Designing a minibinder against a Hyphomicrobiales peptidase

The target was a Peptidase M15C domain-containing protein from Hyphomicrobiales.

Target sequence: MQNHAANLKALDPALAKVVRKAQADNPGLRFVIGSGRRDGRLQRQAVAWGWSKALDSPHRSGRAVDLWPLDHEGHVHFDPEAQNRIAAAMKRAAMASSVAIRWGGHFHGFKNRDRSHFELVSP

Starting minibinder sequence: MIDEIVEEFRKFLEEFFKKVDDLNVDPHDVIELYRRRVLEKKFPEELKSMSDDELEELMNRLMNAFFKKVRELKAARQ

Computed backbone of the complex, before any changes:
């Protein structure tokens, strides 16, 4: 796991508040912050390898976050049931915090549906 | 069919991590590179025929393969 506190600090304060509350309200729920705000090193590397099309995303502004479930050994493991549990916790935390979010589990297609993805709703 | 795509991804990761020593790369970027460089060339019709559920299964298995490889590389460095 990366530095969790630093990853939270990189997010928009509203989204960070929701993540903190989801964890606080669900102490047995295990996940890590996978992606928040990309830095310039990854961006330059992505352009050099022809990945440039993915650089315009809400992750660049801290308005999106990926939460990756952990298994019992503490390893990241993408299991839909675990992903759904995290999404439920996030939705409850967002409602309690009066923050509007969208969950990527309702998106469609290979590049779009992502049960780990959460983003702030634009004004 | 998903098994074959995932096995090709494991081979891709072997070559990718010979060139990249940063284990903290974003897996979405790596999978996008794989899609463009390998997947669309070797499995174009398979991708076109996959349902949303099949595409989600594929993405989850690619992500799990990525993290398994990263764990192996981290263990080898300790």
């Amino acid at each position: 796991m990366q530095n969790h506190a630093a990853n939270l600090k990189a997010l928009d304060p509203a989204l960070a508040k929701v993540v903190r509350k989801a964890q606080a309200d669900n102490p047995g729920l295990r996940f890590v912050i996978g992606s928040g705000r990309r830095d310039g090193r990854l961006q330059r590397q992505a352009v050099a390898w022809g990945w440039s099309k993915a650089l315009d995303s809400p992750h660049r502004s801290g308005r999106a976050v990926d939460l990756w479930p952990l298994d019992h050994e503490g390893h990241v493991h993408f299991d839909p049931e675990a992903q759904n549990r995290i999404a439920a916790a996030m939705k409850r935390a967002a409602m309690a915090s009066s923050v509007a979010i969208r969950w990527g589990g309702h998106f469609h297609g290979f590049k779009n549906r992502d049960r780990s993805h959460f983003e702030l709703v634009s004004p | 069919m998903i098994d074959e795509i995932v096995e090709e991804f494991r081979k891709f990761l072997e070559e990718f991590f010979k060139k990249v020593d940063d284990l903290n790369v974003d897996p979405h970027d790596v999978i996008e590179l794989y899609r463009r460089r390998v997947l669309e060339k070797k499995f174009p019709e398979e991708l076109k025929s996959m349902s949303d559920d099949e595409l989600e299964e594929l993405m989850n298995r690619l992500m799990n393969a990525f993290f398994k490889k990263v764990r192996e590389l981290k263990a080898a460095r300790q």

All structures and binding effects described here came from computation, not from experiment.

Round 1. M59K replaced a methionine in the binder's fourth helix that lay against target F110. The variant was predicted to bind more tightly and became the incumbent, the best design so far and the basis for further replacements. The lysine still touched F110 and also hydrogen-bonded to its backbone. Its long aliphatic stem probably stood in for methionine, while its amino group supplied a donor that methionine lacks.

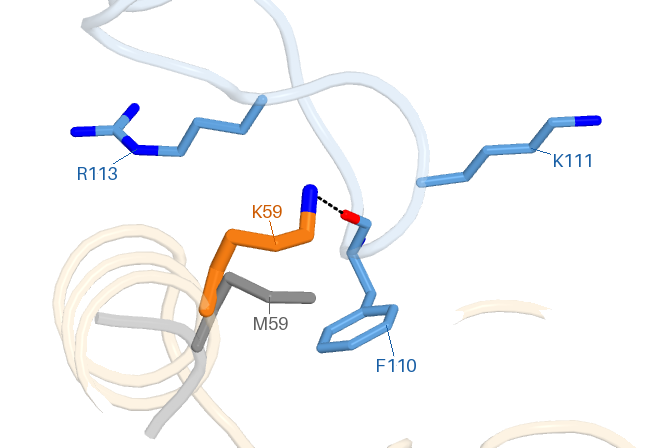
M59K beside target F110, K111 and R113, with the old side chain gray, the new one orange and target residues blue. These views use one predicted model apiece and draw its polar contacts as dashes; a bond that most other predictions lack is treated as absent in the text.

Round 2. N60E changed the next binder residue, an asparagine that rested on target F78 and hydrogen-bonded to target Q83. Predicted affinity decreased, so the incumbent stayed. Glutamate kept both contacts and added a salt bridge to target R115, but the binder shifted, separating its V20 from target W49 and its D29 from target R38. The new ion pair may have cost more elsewhere than it gained locally.

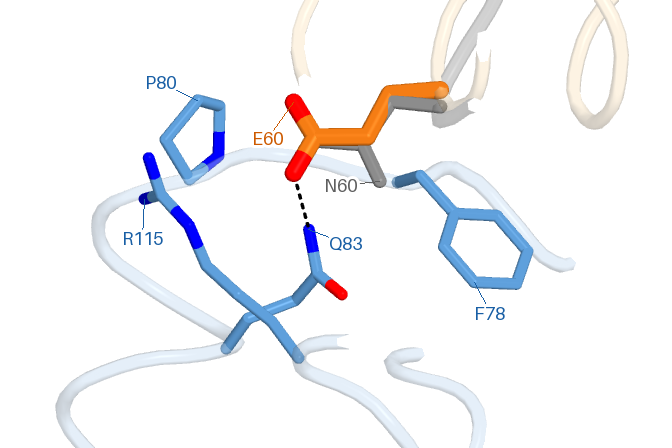
N60E with target F78, P80, Q83 and R115.

Round 3. P27W/L33F/R36Q altered the binder's second helix, where P27 touched target W68, L33 touched target W51 and R36 had no consistent partner. The combination was predicted to be damaging and was dropped. Both aromatics kept their predecessors' partners, and Q36 stayed unengaged. Binder E56 gained contact with target R113, while binder H28 lost its hydrogen bond to target D114. Added bulk may have disturbed the fit, though no single replacement could be blamed.

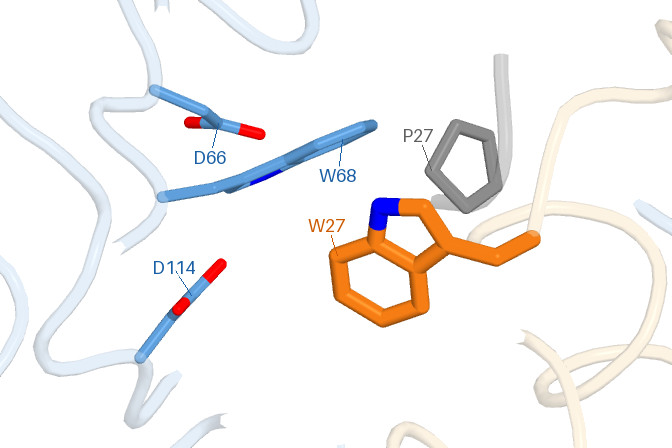
P27W near target D66, W68 and D114.

Round 4. R35L/E56F/N60Y replaced three polar binder residues. R35 had leaned on target F110, E56 had formed salt bridges with target R113 and R115, and N60 had engaged target F78 and Q83. The trio was predicted to weaken binding and was not kept. The variant could not be placed reliably on the target, so its contacts were unknown. Giving up charge pairing and an amide for hydrophobic bulk was a plausible cause.

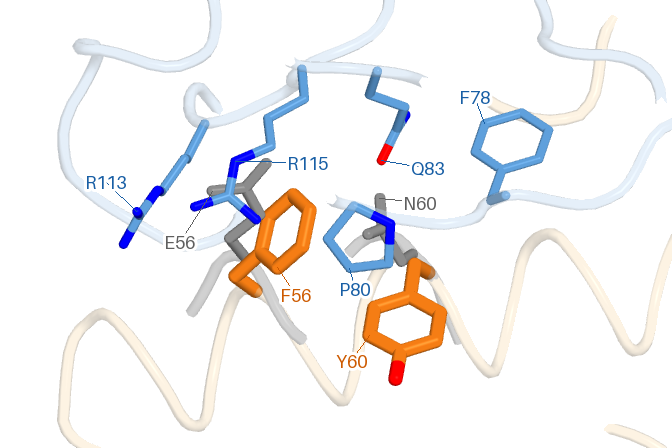
E56F/N60Y with target F78, Q83, R113 and R115.

Round 5. R37K shortened an arginine in the binder's second helix that only grazed target W49 and G50. The replacement was predicted to be tolerated, with essentially no change, and the incumbent remained. Lysine settled against target W51, apparently an even trade between two flexible, positively charged side chains.

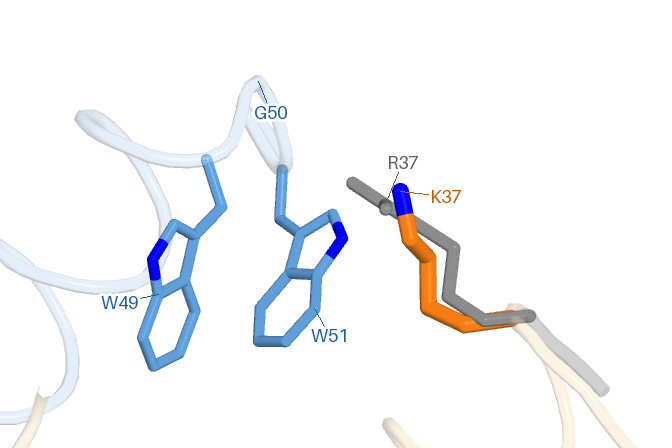
R37K alongside target W49, G50 and W51.

Round 6. F16W/N24L/R71K changed two binder residues without lasting target contacts, F16 in the first helix and N24 in a loop, along with fourth-helix R71, which lay on target H75. This variant was predicted to bind more weakly and was set aside. W16 and L24 found no partners, while K71 retained H75 and formed a salt bridge with target E73. The binder moved, bringing its E56 against target R113 but breaking the bridge from its D29 to target R38. That rearrangement may have outweighed the gains.

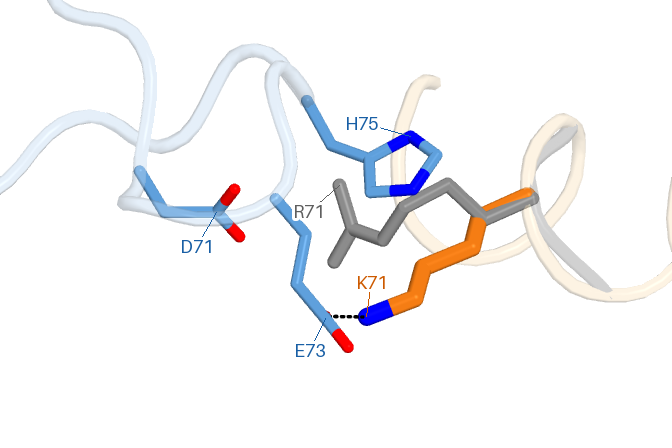
R71K near target D71, E73 and H75, with the old binder laid onto the new pose.

Round 7. R71N put a short amide in place of the binder arginine resting on target H75. It was predicted to destabilize the complex, and arginine stayed. Asparagine scarcely reached H75, although binder F16 picked up a contact with target W51. A long side chain was probably needed to cover the histidine ring.

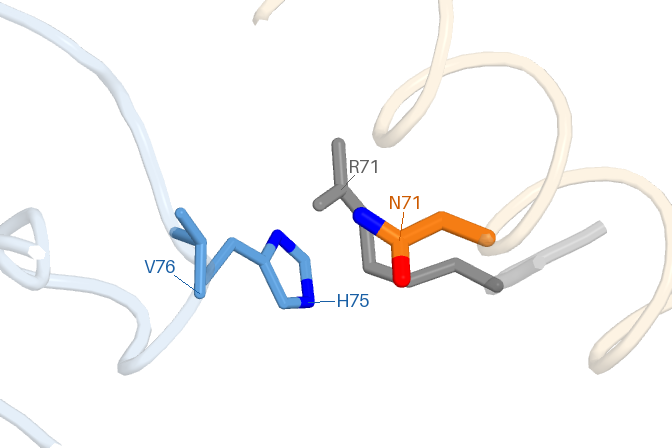
R71N next to target H75 and V76.

Round 8. R35L/E56D/L58Y replaced binder R35 and L58, both touching target F110, and binder E56, paired with target R113 and R115. Predicted affinity increased, making this the incumbent. D56 lay against both arginines and bridged to R113, whereas L35 and Y58 had no stable partners. The binder repositioned, and its F12, H28 and L47 met target W51, W68 and F110, respectively. Its P27, H28 and D29 lost their respective links to target W68, D114 and R38. The new packing may have explained the gain, but no replacement could be credited alone.

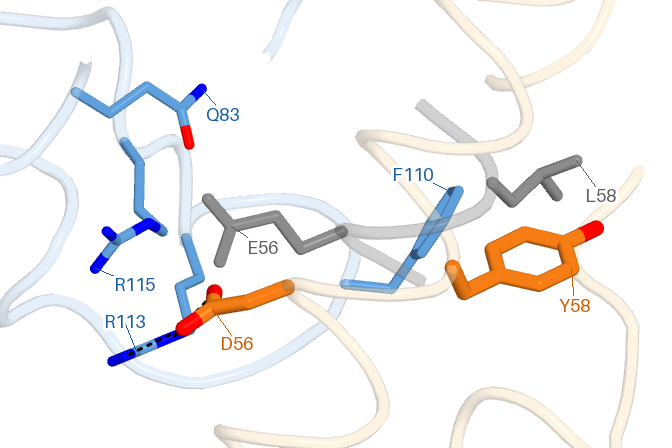
E56D/L58Y with target Q83, F110, R113 and R115.

Round 9. K59D reversed the charge of the binder lysine that touched target F110 and hydrogen-bonded to the backbone of target F110 and R113. The reversal was predicted to weaken binding and was discarded. Aspartate made no persistent contact, though binder D56 gained a bridge to target R115. Backbone carbonyls need hydrogen-bond donors, so a short carboxylate was probably unable to do lysine's job.

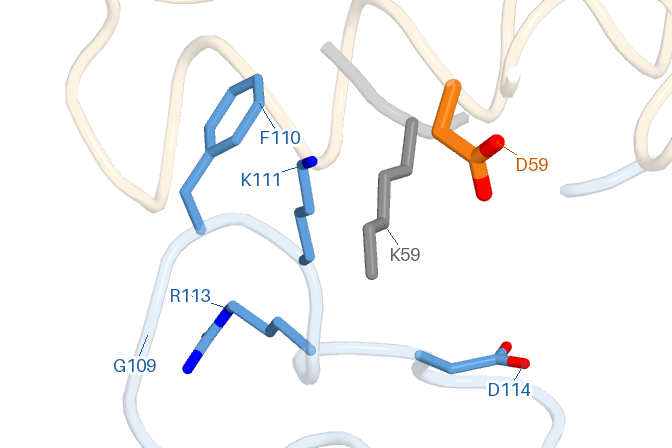
K59D facing target G109, F110, K111, R113 and D114.

Round 10. L33T placed a small polar residue in the binder's second helix, where leucine now contacted target L42 and A46. The replacement was predicted to be advantageous and was carried forward. Threonine sat against target W51 and hydrogen-bonded to its backbone. As the binder shifted, its P27 and L35 met target W68 and F110, respectively, while its F16 left target W49. A compact, hydrogen-bonding residue seemed to suit this target loop.

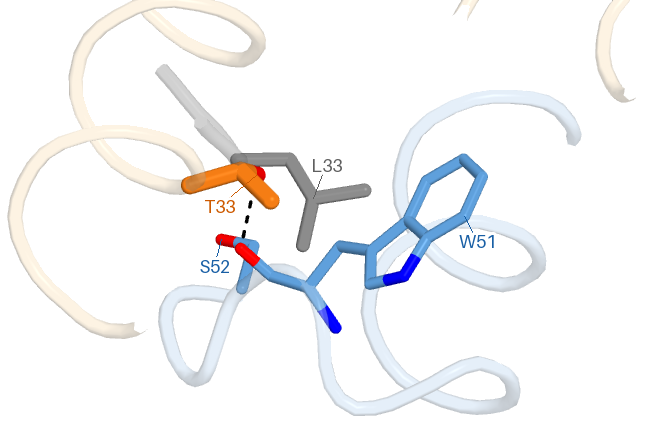
L33T beside target W51 and S52, with the old binder superposed on the new pose.

Round 11. L35R/R37K restored arginine at binder position 35, where leucine touched target F110, and replaced binder R37, which now contacted target W51 and hydrogen-bonded to the backbone of target G50. The pair was predicted to stabilize the complex and joined the incumbent. R35 kept the F110 contact despite the nearby positive charge of target K111, and K37 lay on target W49 and bonded to its backbone. In the adjusted pose, binder K19 also reached W49 and binder R36 took over the G50 bond, although binder D22 approached the like-charged target D39. Fuller engagement of W49 and G50 may have helped. Since R37K alone had been neutral earlier, the gain probably depended on R35 or the changed background.

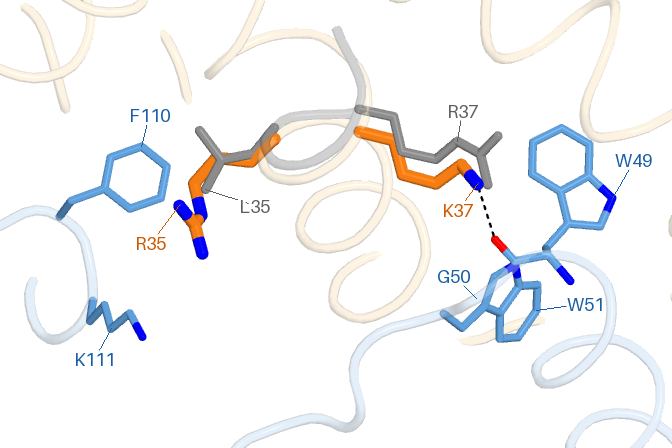
L35R/R37K with target W49, G50, W51, F110 and K111.

Round 12. D26N/H28K/D56E changed binder D26, a loop residue against target G36; H28, which brushed target D66, W68 and D114; and D56, which bridged target R113 and R115. Predicted affinity decreased sharply, and the incumbent stood. E56 retained both bridges, while N26 made only glancing contacts. K28 paired with target D66 and D114 but came close to the positive target R38. The binder shifted, gaining a bridge from its D53 to target R113 but losing contacts through its K19, R35 and R36. Repulsion and displacement may have overwhelmed the added salt bridges.

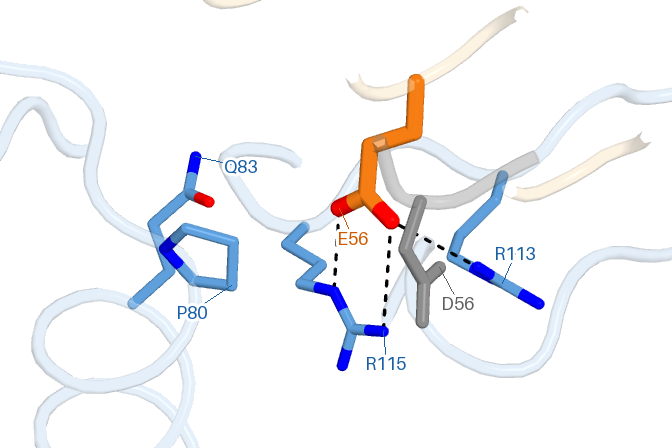
D56E near target P80, Q83, R113 and R115.

Round 13. T33G/R35T/N60K replaced the binder's threonine on target W51, its arginine on target F110 and its asparagine at target F78 and Q83. The set was predicted to be severely damaging and was rejected. No dependable binding arrangement emerged, leaving the cause uncertain. Glycine could have loosened the second helix, and lysine could have been repelled by target R115.

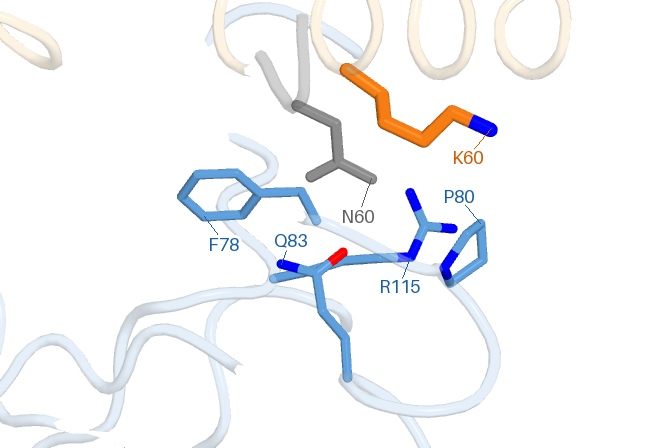
N60K with target F78, P80, Q83 and R115.

Round 14. L55W enlarged a leucine in the binder's fourth helix that nestled among target G109, F110 and R113. The variant was predicted to bind more weakly, so leucine was retained. Tryptophan hydrogen-bonded to the backbone of F110 and R113 but packed against F110 alone. Its rigid ring probably followed this loop less closely than leucine had.

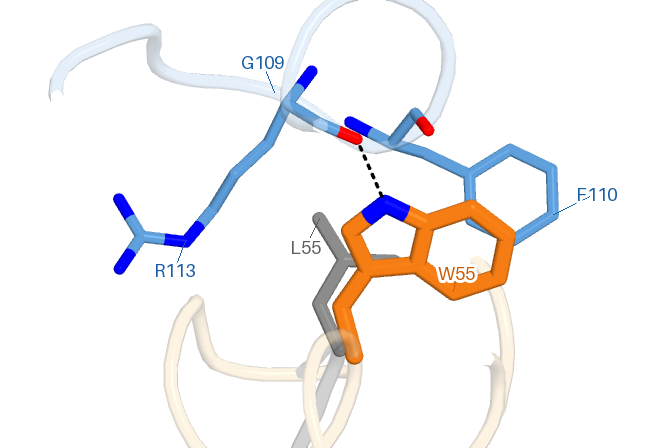
L55W beside target G109, F110 and R113.

Round 15. D26N, this time alone, neutralized the binder aspartate lying against target G36. Predicted affinity was about the same, and the incumbent was kept. Asparagine only skimmed target G36 and R37. A shift removed the contacts of binder F16 and K19 with target W51 and W49, but also separated binder D22 from target D39, perhaps in compensation. The large loss in round 12 therefore probably involved H28K, D56E or their combination with D26N.

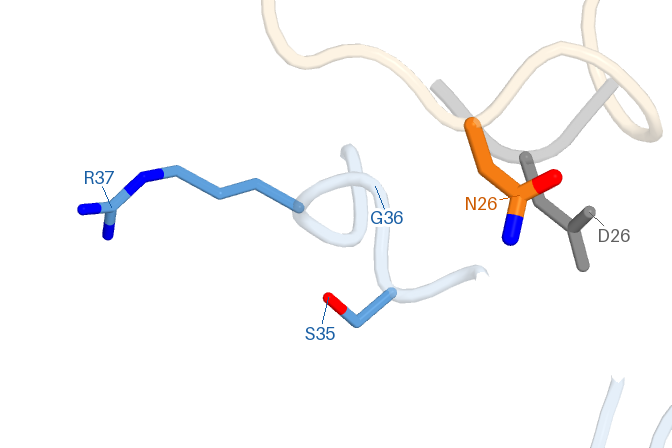
D26N next to target S35, G36 and R37.

Round 16. D56Y put an aromatic ring where the binder's aspartate paired with target R113 and R115. It was predicted to destabilize the complex greatly and was not adopted. Tyrosine touched only R115, and both salt bridges vanished. Binder R36 and K37 also lost their hydrogen bonds to the target backbone, and binder L55 left R113. The negative charge appeared to anchor more than its immediate surroundings.

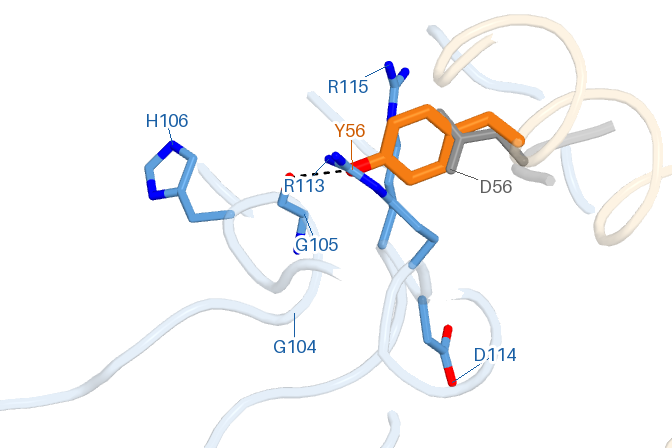
D56Y with target H106, R113, D114 and R115.

Round 17. M63W/F67Y enlarged two residues of the binder's fourth helix, both resting on target W68 and F78, with F67 also reaching target V76. The pair was predicted to weaken binding greatly, leaving the incumbent in place. Both new residues kept the same partners, so local contacts did not explain the result. Binder R36 and K37 again lost their backbone bonds, hinting that extra bulk disturbed the second helix's seating.

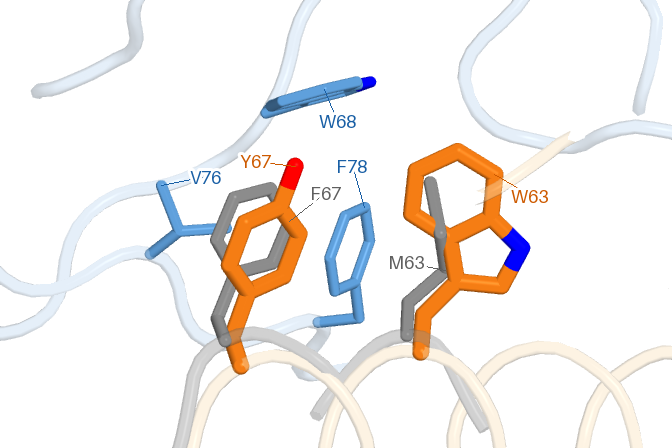
M63W/F67Y against target W68, V76 and F78.

Round 18. N60I/N64L exchanged two binder asparagines on target F78 for hydrophobic residues. N60 had hydrogen-bonded to target Q83, while N64 had touched target H77 and bonded to the F78 backbone. The variant was predicted to bind far more weakly and was dropped. Its position on the target was too uncertain to assign contacts. Neither new side chain could form hydrogen bonds, which may have left the fourth helix poorly aligned.

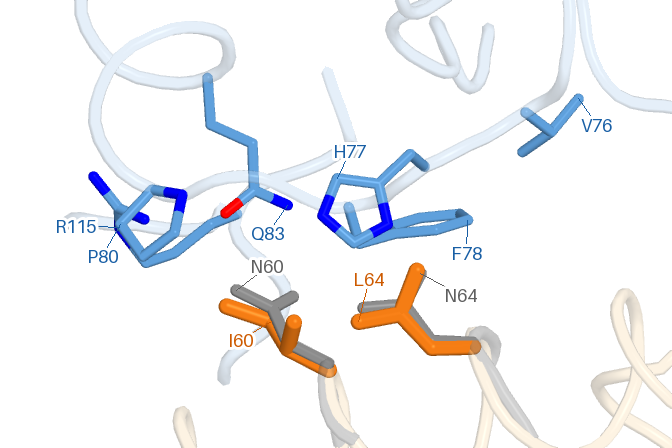
N60I/N64L near target H77, F78 and Q83, with the variant laid onto the earlier design's pose.

The best design overall was the incumbent from round 11. It differed from the start by L33T/R37K/E56D/L58Y/M59K and was predicted to bind far more tightly, through a confidently modelled interface.

Final minibinder sequence: MIDEIVEEFRKFLEEFFKKVDDLNVDPHDVIETYRRKVLEKKFPEELKSMSDDELDEYKNRLMNAFFKKVRELKAARQ

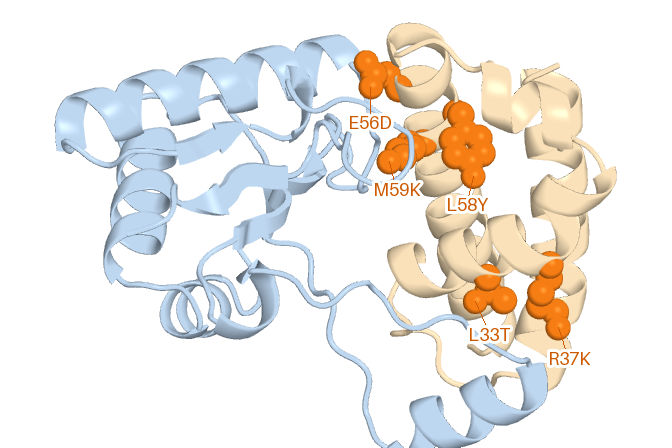
The final complex, with the target pale blue, the binder pale orange and side chains that differ from the start as orange spheres.

Along the binder's fourth helix, the predictions favored an acid at 56 for target R113 and R115, lysine at 59 to donate hydrogen bonds to the backbone around target F110, and leucine at 55 against the same loop. They also favored keeping asparagines at 60 and 64 beside target F78, methionine and phenylalanine at 63 and 67 over target W68 and F78, and arginine at 71 on target H75. In the second helix they preferred a small polar threonine at 33 for target W51 and, as a pair, arginine at 35 and lysine at 37 for target F110 and W49.

The predictions disfavored an aromatic at binder position 56, acids at 59 or 60, asparagine at 71, and extra bulk at 55 or at 63 and 67 together. Every variant that replaced binder N60 was predicted to bind more weakly. An added salt bridge was no assurance of higher predicted affinity, particularly when contacts were lost elsewhere.